Substitutions in a minibinder against synaptotagmin

The target surface in question was a stretch of beta sheet and its neighbouring loops on synaptotagmin, where nonpolar side chains lie among polar and charged ones. The protein came from a fish of the group Euacanthomorphacea, and the sequence may cover just one domain. The binder was a 64-residue minibinder.

Target sequence: CSRMFAFQEGKSERLGDICLSLRYVPTAGKLTVVVLEAKNLKKMDVGGLSDPYVKIHLMQNGKRLKKKKTSIKKNTLNPYYNESFSFEVPCEQIEVAVTVLDYDKIGKNDAIGKVLLGGTSTGTELRHWSDMLANPRRPIAQWHGLKPEDEVNALMSNKK

Starting binder: NYSDDDYEFYFFKYLNHIVIIQIDKKTGEIFGDFLSSKGGPEKRVPGSQIPDQFKEVEEEYKNQ

Structures and outcomes alike were computed, not measured, with each substitution's effect inferred from how a model judged the interface. Every mutant was made from, and compared with, the best design so far, which I call the template. The first template was the starting binder, which the model could not place on the target with confidence.

1. P41T replaced a proline in a binder loop with a small, polar threonine. Pro41 had no contacts that could be trusted, since the template's position was uncertain. By the model, the mutant was about as likely to bind as before, and the template stayed. Thr41 had no reliable placement either. Removing a proline frees the backbone somewhat, but that apparently did little to settle the binder.

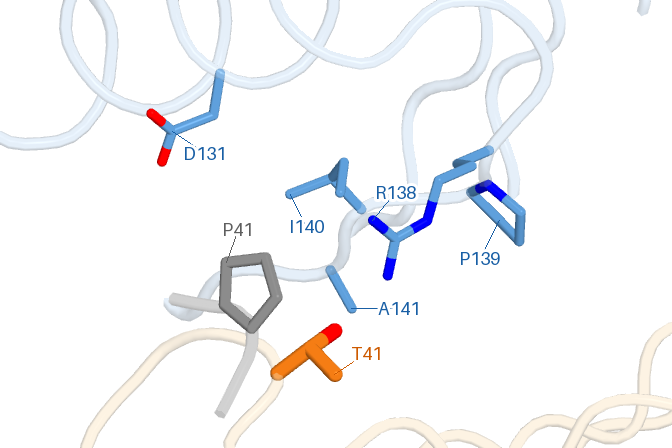
P41T near target Asp131, Arg138, Pro139, Ile140 and Ala141, with the old side chain in gray, the new one in orange and target residues in blue. Throughout, dashed lines are the polar contacts of just the one model drawn; the description keeps to bonds found in a majority of the models.

2. D4N turned an aspartate in the binder's first strand into its neutral amide. No partner could be assigned to Asp4 at this stage. The model rated this mutant less likely to bind, so it was dropped. Its position remained uncertain. Asparagine keeps the size of aspartate, which makes the lost charge a possible cause, though no specific broken contact could be identified.

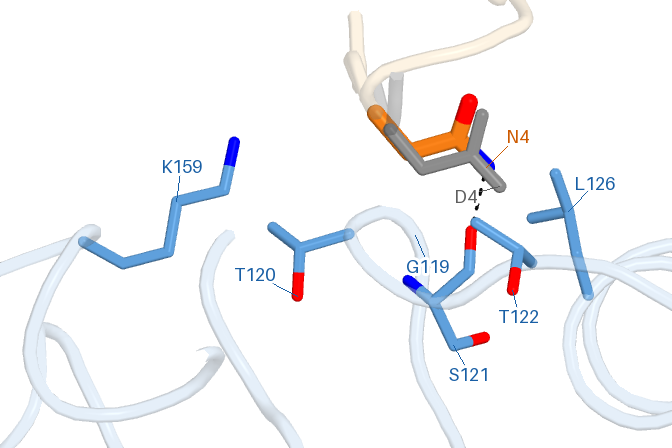
D4N, with the old binder superposed on the new pose, near target Gly119, Thr120, Ser121, Thr122, Leu126 and Lys159.

3. D33H put an imidazole ring in place of a carboxylate on the binder's fourth strand. What Asp33 touched was unknown. Binding became less likely, by the model, and the aspartate was kept. The mutant had no dependable pose, so I could not tell whether the extra bulk or the missing charge was responsible.

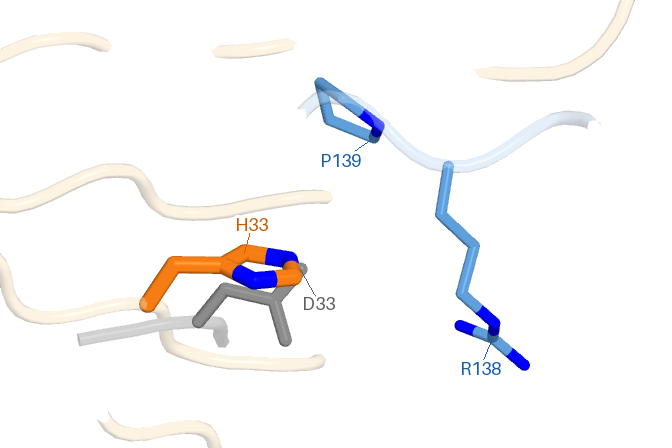
D33H, shown with target Arg138 and Pro139.

4. Y2R exchanged an aromatic residue in the binder's first strand for a long, positively charged one. Tyr2 had no established target partner. The result was a design less likely to bind in the model's estimate, and it was set aside. Arg2 could not be placed reliably. Arginine lacks the broad ring that tyrosine can lay against a surface, but there were no contacts with which to check that explanation.

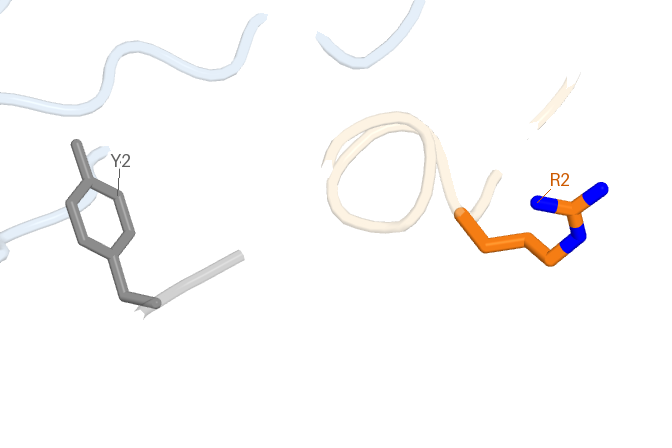
Y2R, with the old binder superposed on the new pose and no target residue near enough to draw.

5. N1Q lengthened the binder's first side chain by one methylene while keeping its amide. The surroundings of Asn1 in the complex were undefined. This mutant, too, came out less likely to bind by the model and was discarded. The pose stayed unresolved, and nothing structural explained the effect of so conservative a substitution.

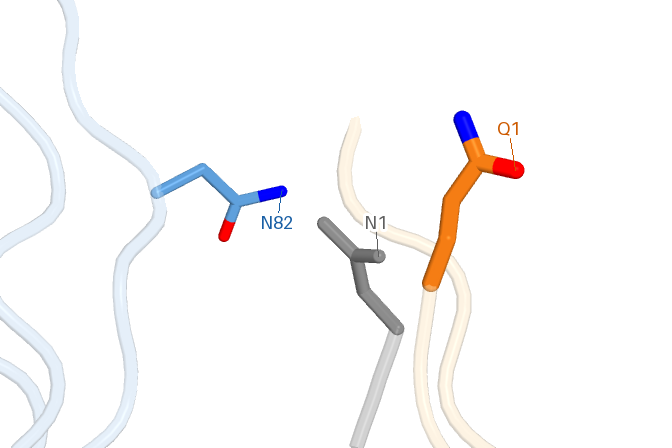
N1Q, shown with target Asn82.

6. D4Q returned to binder Asp4, still without known partners, and supplied a longer neutral amide. The model judged binding less likely, leaving the template unchanged. There was again no trustworthy pose. Asparagine and glutamine differ in reach but both remove the negative charge, so the two results together suggested, tentatively, that the charge was useful.

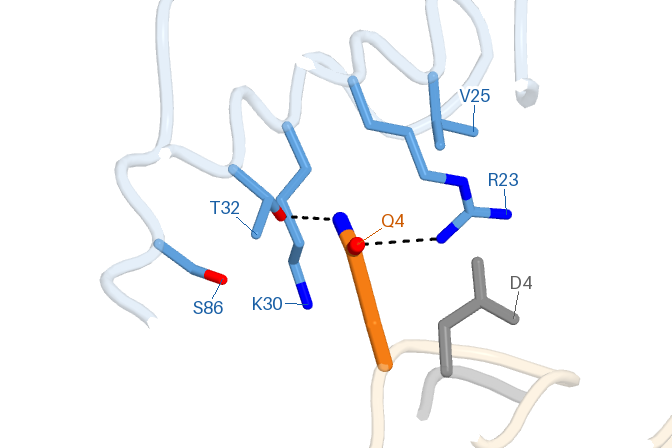
D4Q, shown with target Arg23, Val25, Lys30, Thr32 and Ser86.

7. F9L swapped a phenylalanine on the binder's second strand for leucine, which is also hydrophobic but smaller and branched. Phe9 could not be tied to any target residue. By the model's reckoning the mutant was less likely to bind, and Phe9 stayed. Leu9 had no dependable contacts. The ring's size or flatness may have mattered, either to the interface or to the binder's own sheet.

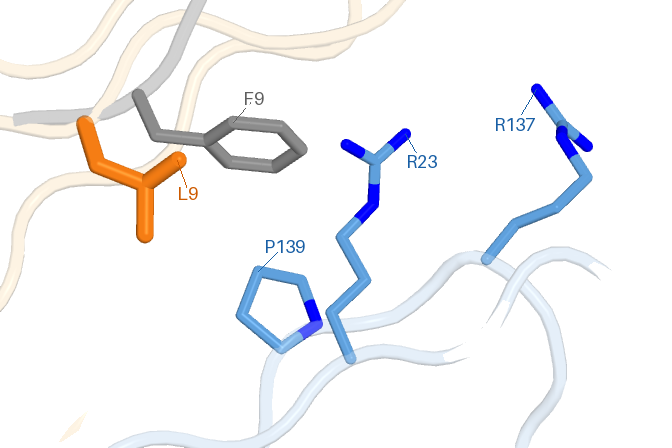
F9L, shown with target Arg23, Arg137 and Pro139.

8. D33F tried a large nonpolar ring at binder Asp33, whose partners remained unknown. The modelled likelihood of binding fell, and the substitution was not kept. The binder's position was still in doubt. Histidine and phenylalanine had each replaced a short acid with a ring, so this site may have preferred a small or negative side chain, and these mutants could not separate the two.

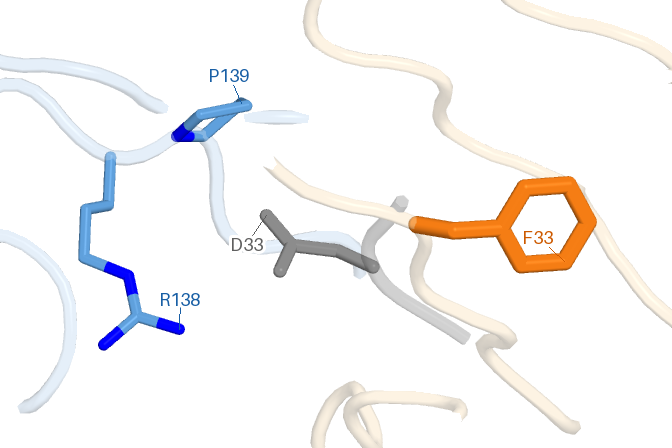
D33F, shown with target Arg138 and Pro139.

9. F11V shortened another phenylalanine on the binder's second strand to valine. Phe11 had no reliable contacts in this template. The mutant was less likely to bind, according to the model, and was abandoned. It had no settled pose. Valine generally suits a beta strand, so lost side-chain surface seemed a more plausible cause than an unsuitable backbone preference.

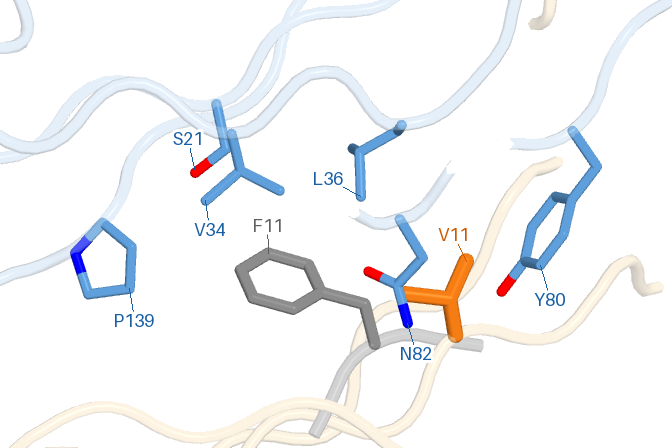
F11V, shown with target Ser21, Val34, Leu36, Tyr80, Asn82 and Pro139.

10. E42M replaced a glutamate in a binder loop with methionine, which is similarly long but uncharged. Glu42 had no assignable partners. The model found this mutant far more likely to bind, and it became the template. The binder now had a defined pose, with Met42 resting against target Ile140 and Ala141. Those nonpolar residues offer a carboxylate little in return for shedding its water, whereas flexible, greasy methionine can mould itself to them. That match probably helped to fix the binder in place.

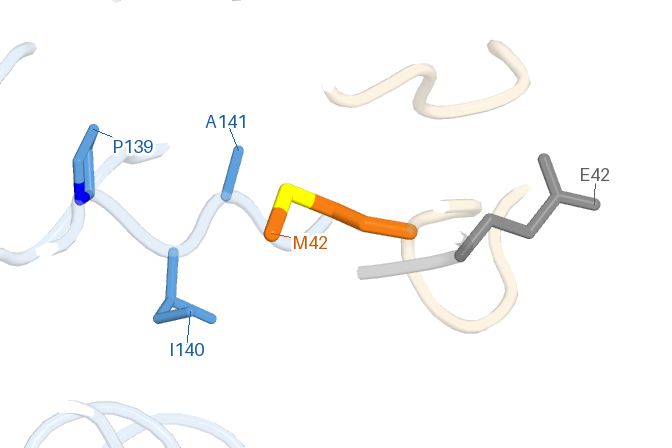
E42M, shown with target Pro139, Ile140 and Ala141.

11. G40V added a branched side chain to the same binder loop, now with Met42 present. Gly40 only grazed target Gln142. By the model, binding was less likely, so the glycine was retained. Val40 made no consistent contact with the target, and nearby contacts disappeared. Binder Leu35 left target Trp143, and the backbone hydrogen bonds from binder Ser36 to Trp143 and from binder Ser37 to target Lys39 were lost. Glycine allows backbone angles that valine resists, so the loop may have changed shape and pulled the preceding segment away.

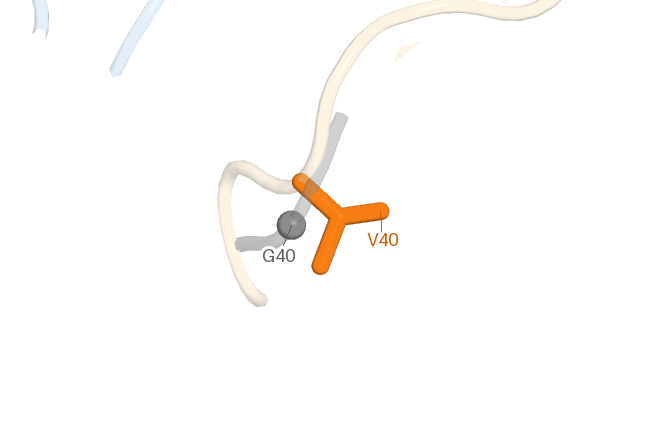
G40V, with the old binder superposed on the new pose and no target residue within drawing range.

12. F31E put a negative charge in place of an aromatic ring on the binder's fourth strand. Phe31 had no persistent contact with the target. The model saw about the same likelihood of binding, and the template was left alone. Glu31 also stayed clear of the target. A position outside the interface could evidently absorb a drastic chemical change, although this said little about the stability of the binder itself.

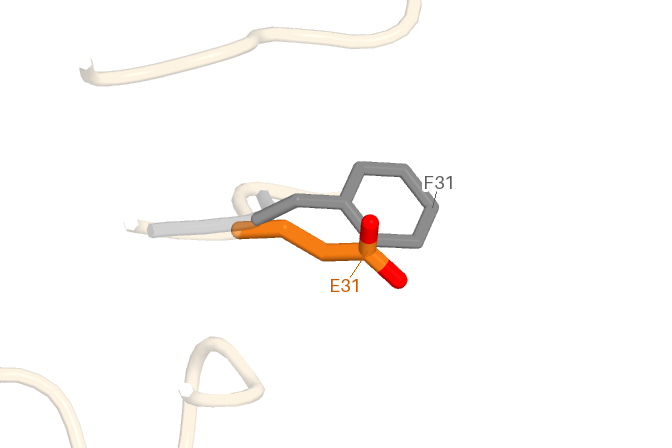
F31E, with no target residue close enough to be shown.

13. Q22H introduced a ring on the binder's third strand, where Gln22 lightly brushed target Arg137, Arg138 and Pro139. The mutant proved less likely to bind in the model and was not carried forward. Yet His22 sat against Pro139, and binder Asp4 gained contact with target Arg23. These gains did not explain the outcome. Perhaps the stiffer histidine suited the arginine-bearing loop less well than a flexible glutamine did. Added contact alone was no guide to the prediction.

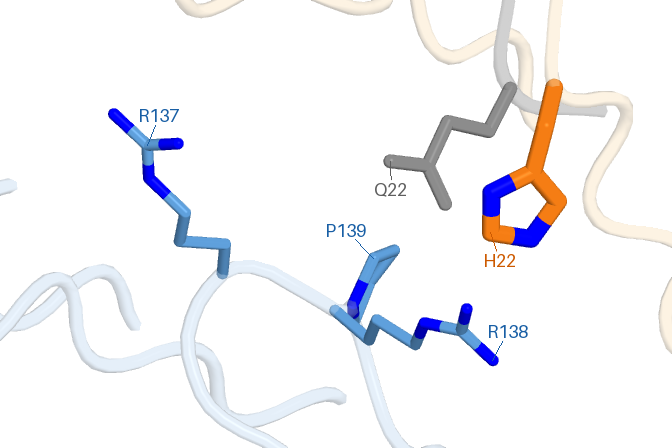
Q22H, shown with target Arg137, Arg138 and Pro139.

14. F54M exchanged a rigid ring for a flexible hydrophobic chain in the binder's helix. Phe54 made no steady contact with the target. Binding was far more likely, by the model, and this mutant became the template, carrying both Met42 and Met54. Met54 did not engage the target either, but binder Phe11 now reached target Pro139. The effect was presumably indirect. Methionine may have changed how the helix fitted against the binder's sheet, letting the binding face sit better, though the new contact did not establish that.

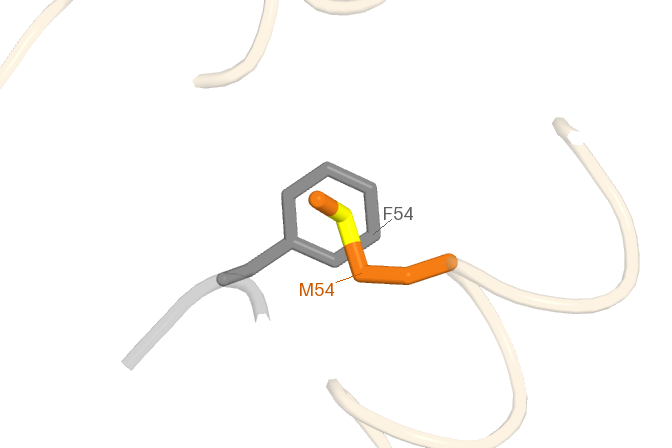
F54M, with the old binder superposed on the new pose and no target residue nearby to draw.

15. F11W enlarged the ring at binder position 11. In this template Phe11 lay against target Ser21, Val34, Leu36 and Pro139 and formed a backbone hydrogen bond with Asn82. The model made the mutant far less likely to bind, and phenylalanine stayed. Trp11 kept Ser21, Leu36 and Pro139 but lost Val34 and the hydrogen bond. Binder Tyr2, Phe9 and Ile20 also lost their contacts with target Thr32, Arg23 and Pro139, respectively. Binder Ser37 gained contact with target Trp143 and binder Gly40 a backbone hydrogen bond to target Gln142, which did not compensate. The indole was probably too large and shifted the binder. Together with valine, tried before there was a defined pose, this suggested a site sized for phenylalanine.

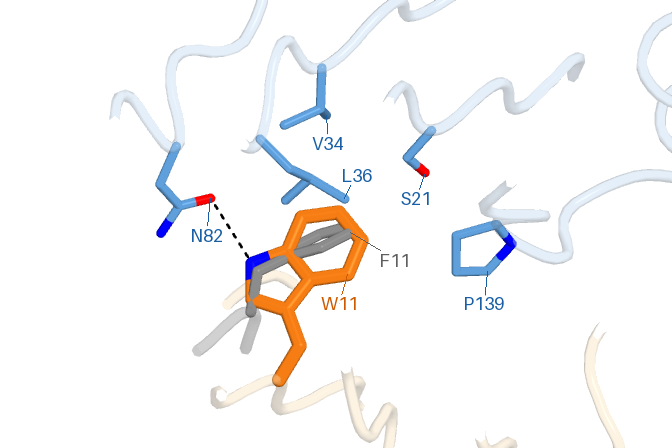
F11W, shown with target Ser21, Val34, Leu36, Asn82 and Pro139.

16. P41K placed a long, positive side chain in the binder loop beside Met42. Pro41 had no lasting contact with the target. By the model, the mutant was about equally likely to bind, and the template was kept. Lys41 just skimmed target Arg127, probably too lightly for the like charges to matter. As with threonine earlier, the position seemed tolerant, unlike its neighbour Gly40.

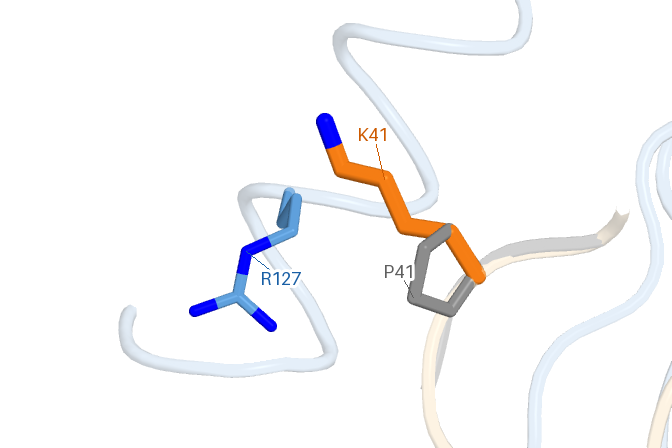
P41K, shown with target Arg127.

The best design overall was E42M+F54M. By the model it was far more likely to bind than the starting binder, and its interface was predicted with confidence.

Final binder: NYSDDDYEFYFFKYLNHIVIIQIDKKTGEIFGDFLSSKGGPMKRVPGSQIPDQMKEVEEEYKNQ

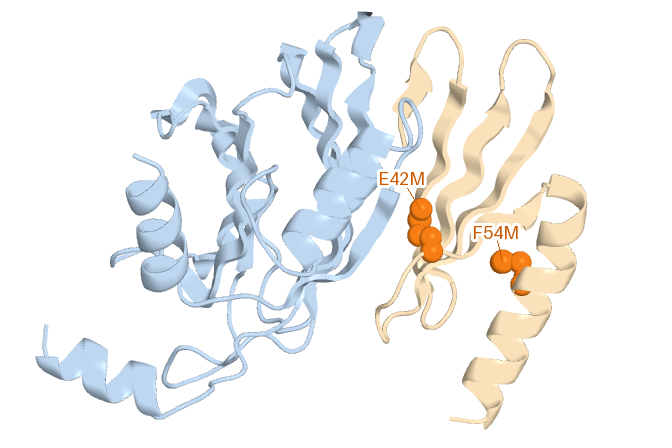
The whole final complex, with the target in pale blue, the binder in pale orange and the substituted side chains, Met42 and Met54, as orange spheres.

For this target, the predictions favored hydrophobic coverage of the sheet and the adjoining Pro139. Binder Phe11 covered target Ser21, Val34, Leu36 and Pro139, flanked by binder Ile18 on Leu36 and Ile20 on Pro139. Other aromatic residues extended the patch: binder Tyr2 lay on target Arg23, Thr32 and Val34, Phe9 on Arg23 and Pro139, and Tyr7 on Arg137. Along the target strand from Ile140 to Trp143, the favored side chains were nonpolar, with binder Met42 on Ile140 and Ala141, and Leu35 on Ala141, Gln142 and Trp143. Backbone hydrogen bonds joined binder Phe11, Ser36 and Ser37 to target Asn82, Trp143 and Lys39, respectively.

Around this patch, the modelled interface mostly paired opposite charges. Binder Asp4 formed salt bridges with target Arg23 and Arg137, and Asp6 with Arg137, while binder Lys13 paired with target Glu37 and leaned on Tyr80. The exception was binder Arg44, which lay against target Arg138 despite their like charges and was never varied.

The predictions thus favored phenylalanine at binder position 11, methionine at 42, glycine at 40, glutamine at 22 and, away from the interface, methionine at 54. They argued against an oversized ring at 11, an acid at 42, a branched residue at 40 and histidine at 22. Keeping Asn1, Tyr2, Asp4, Phe9 and Asp33 was also favored, on weaker evidence gathered before the binder had a defined pose. Positions 31 and 41 tolerated the substitutions tried.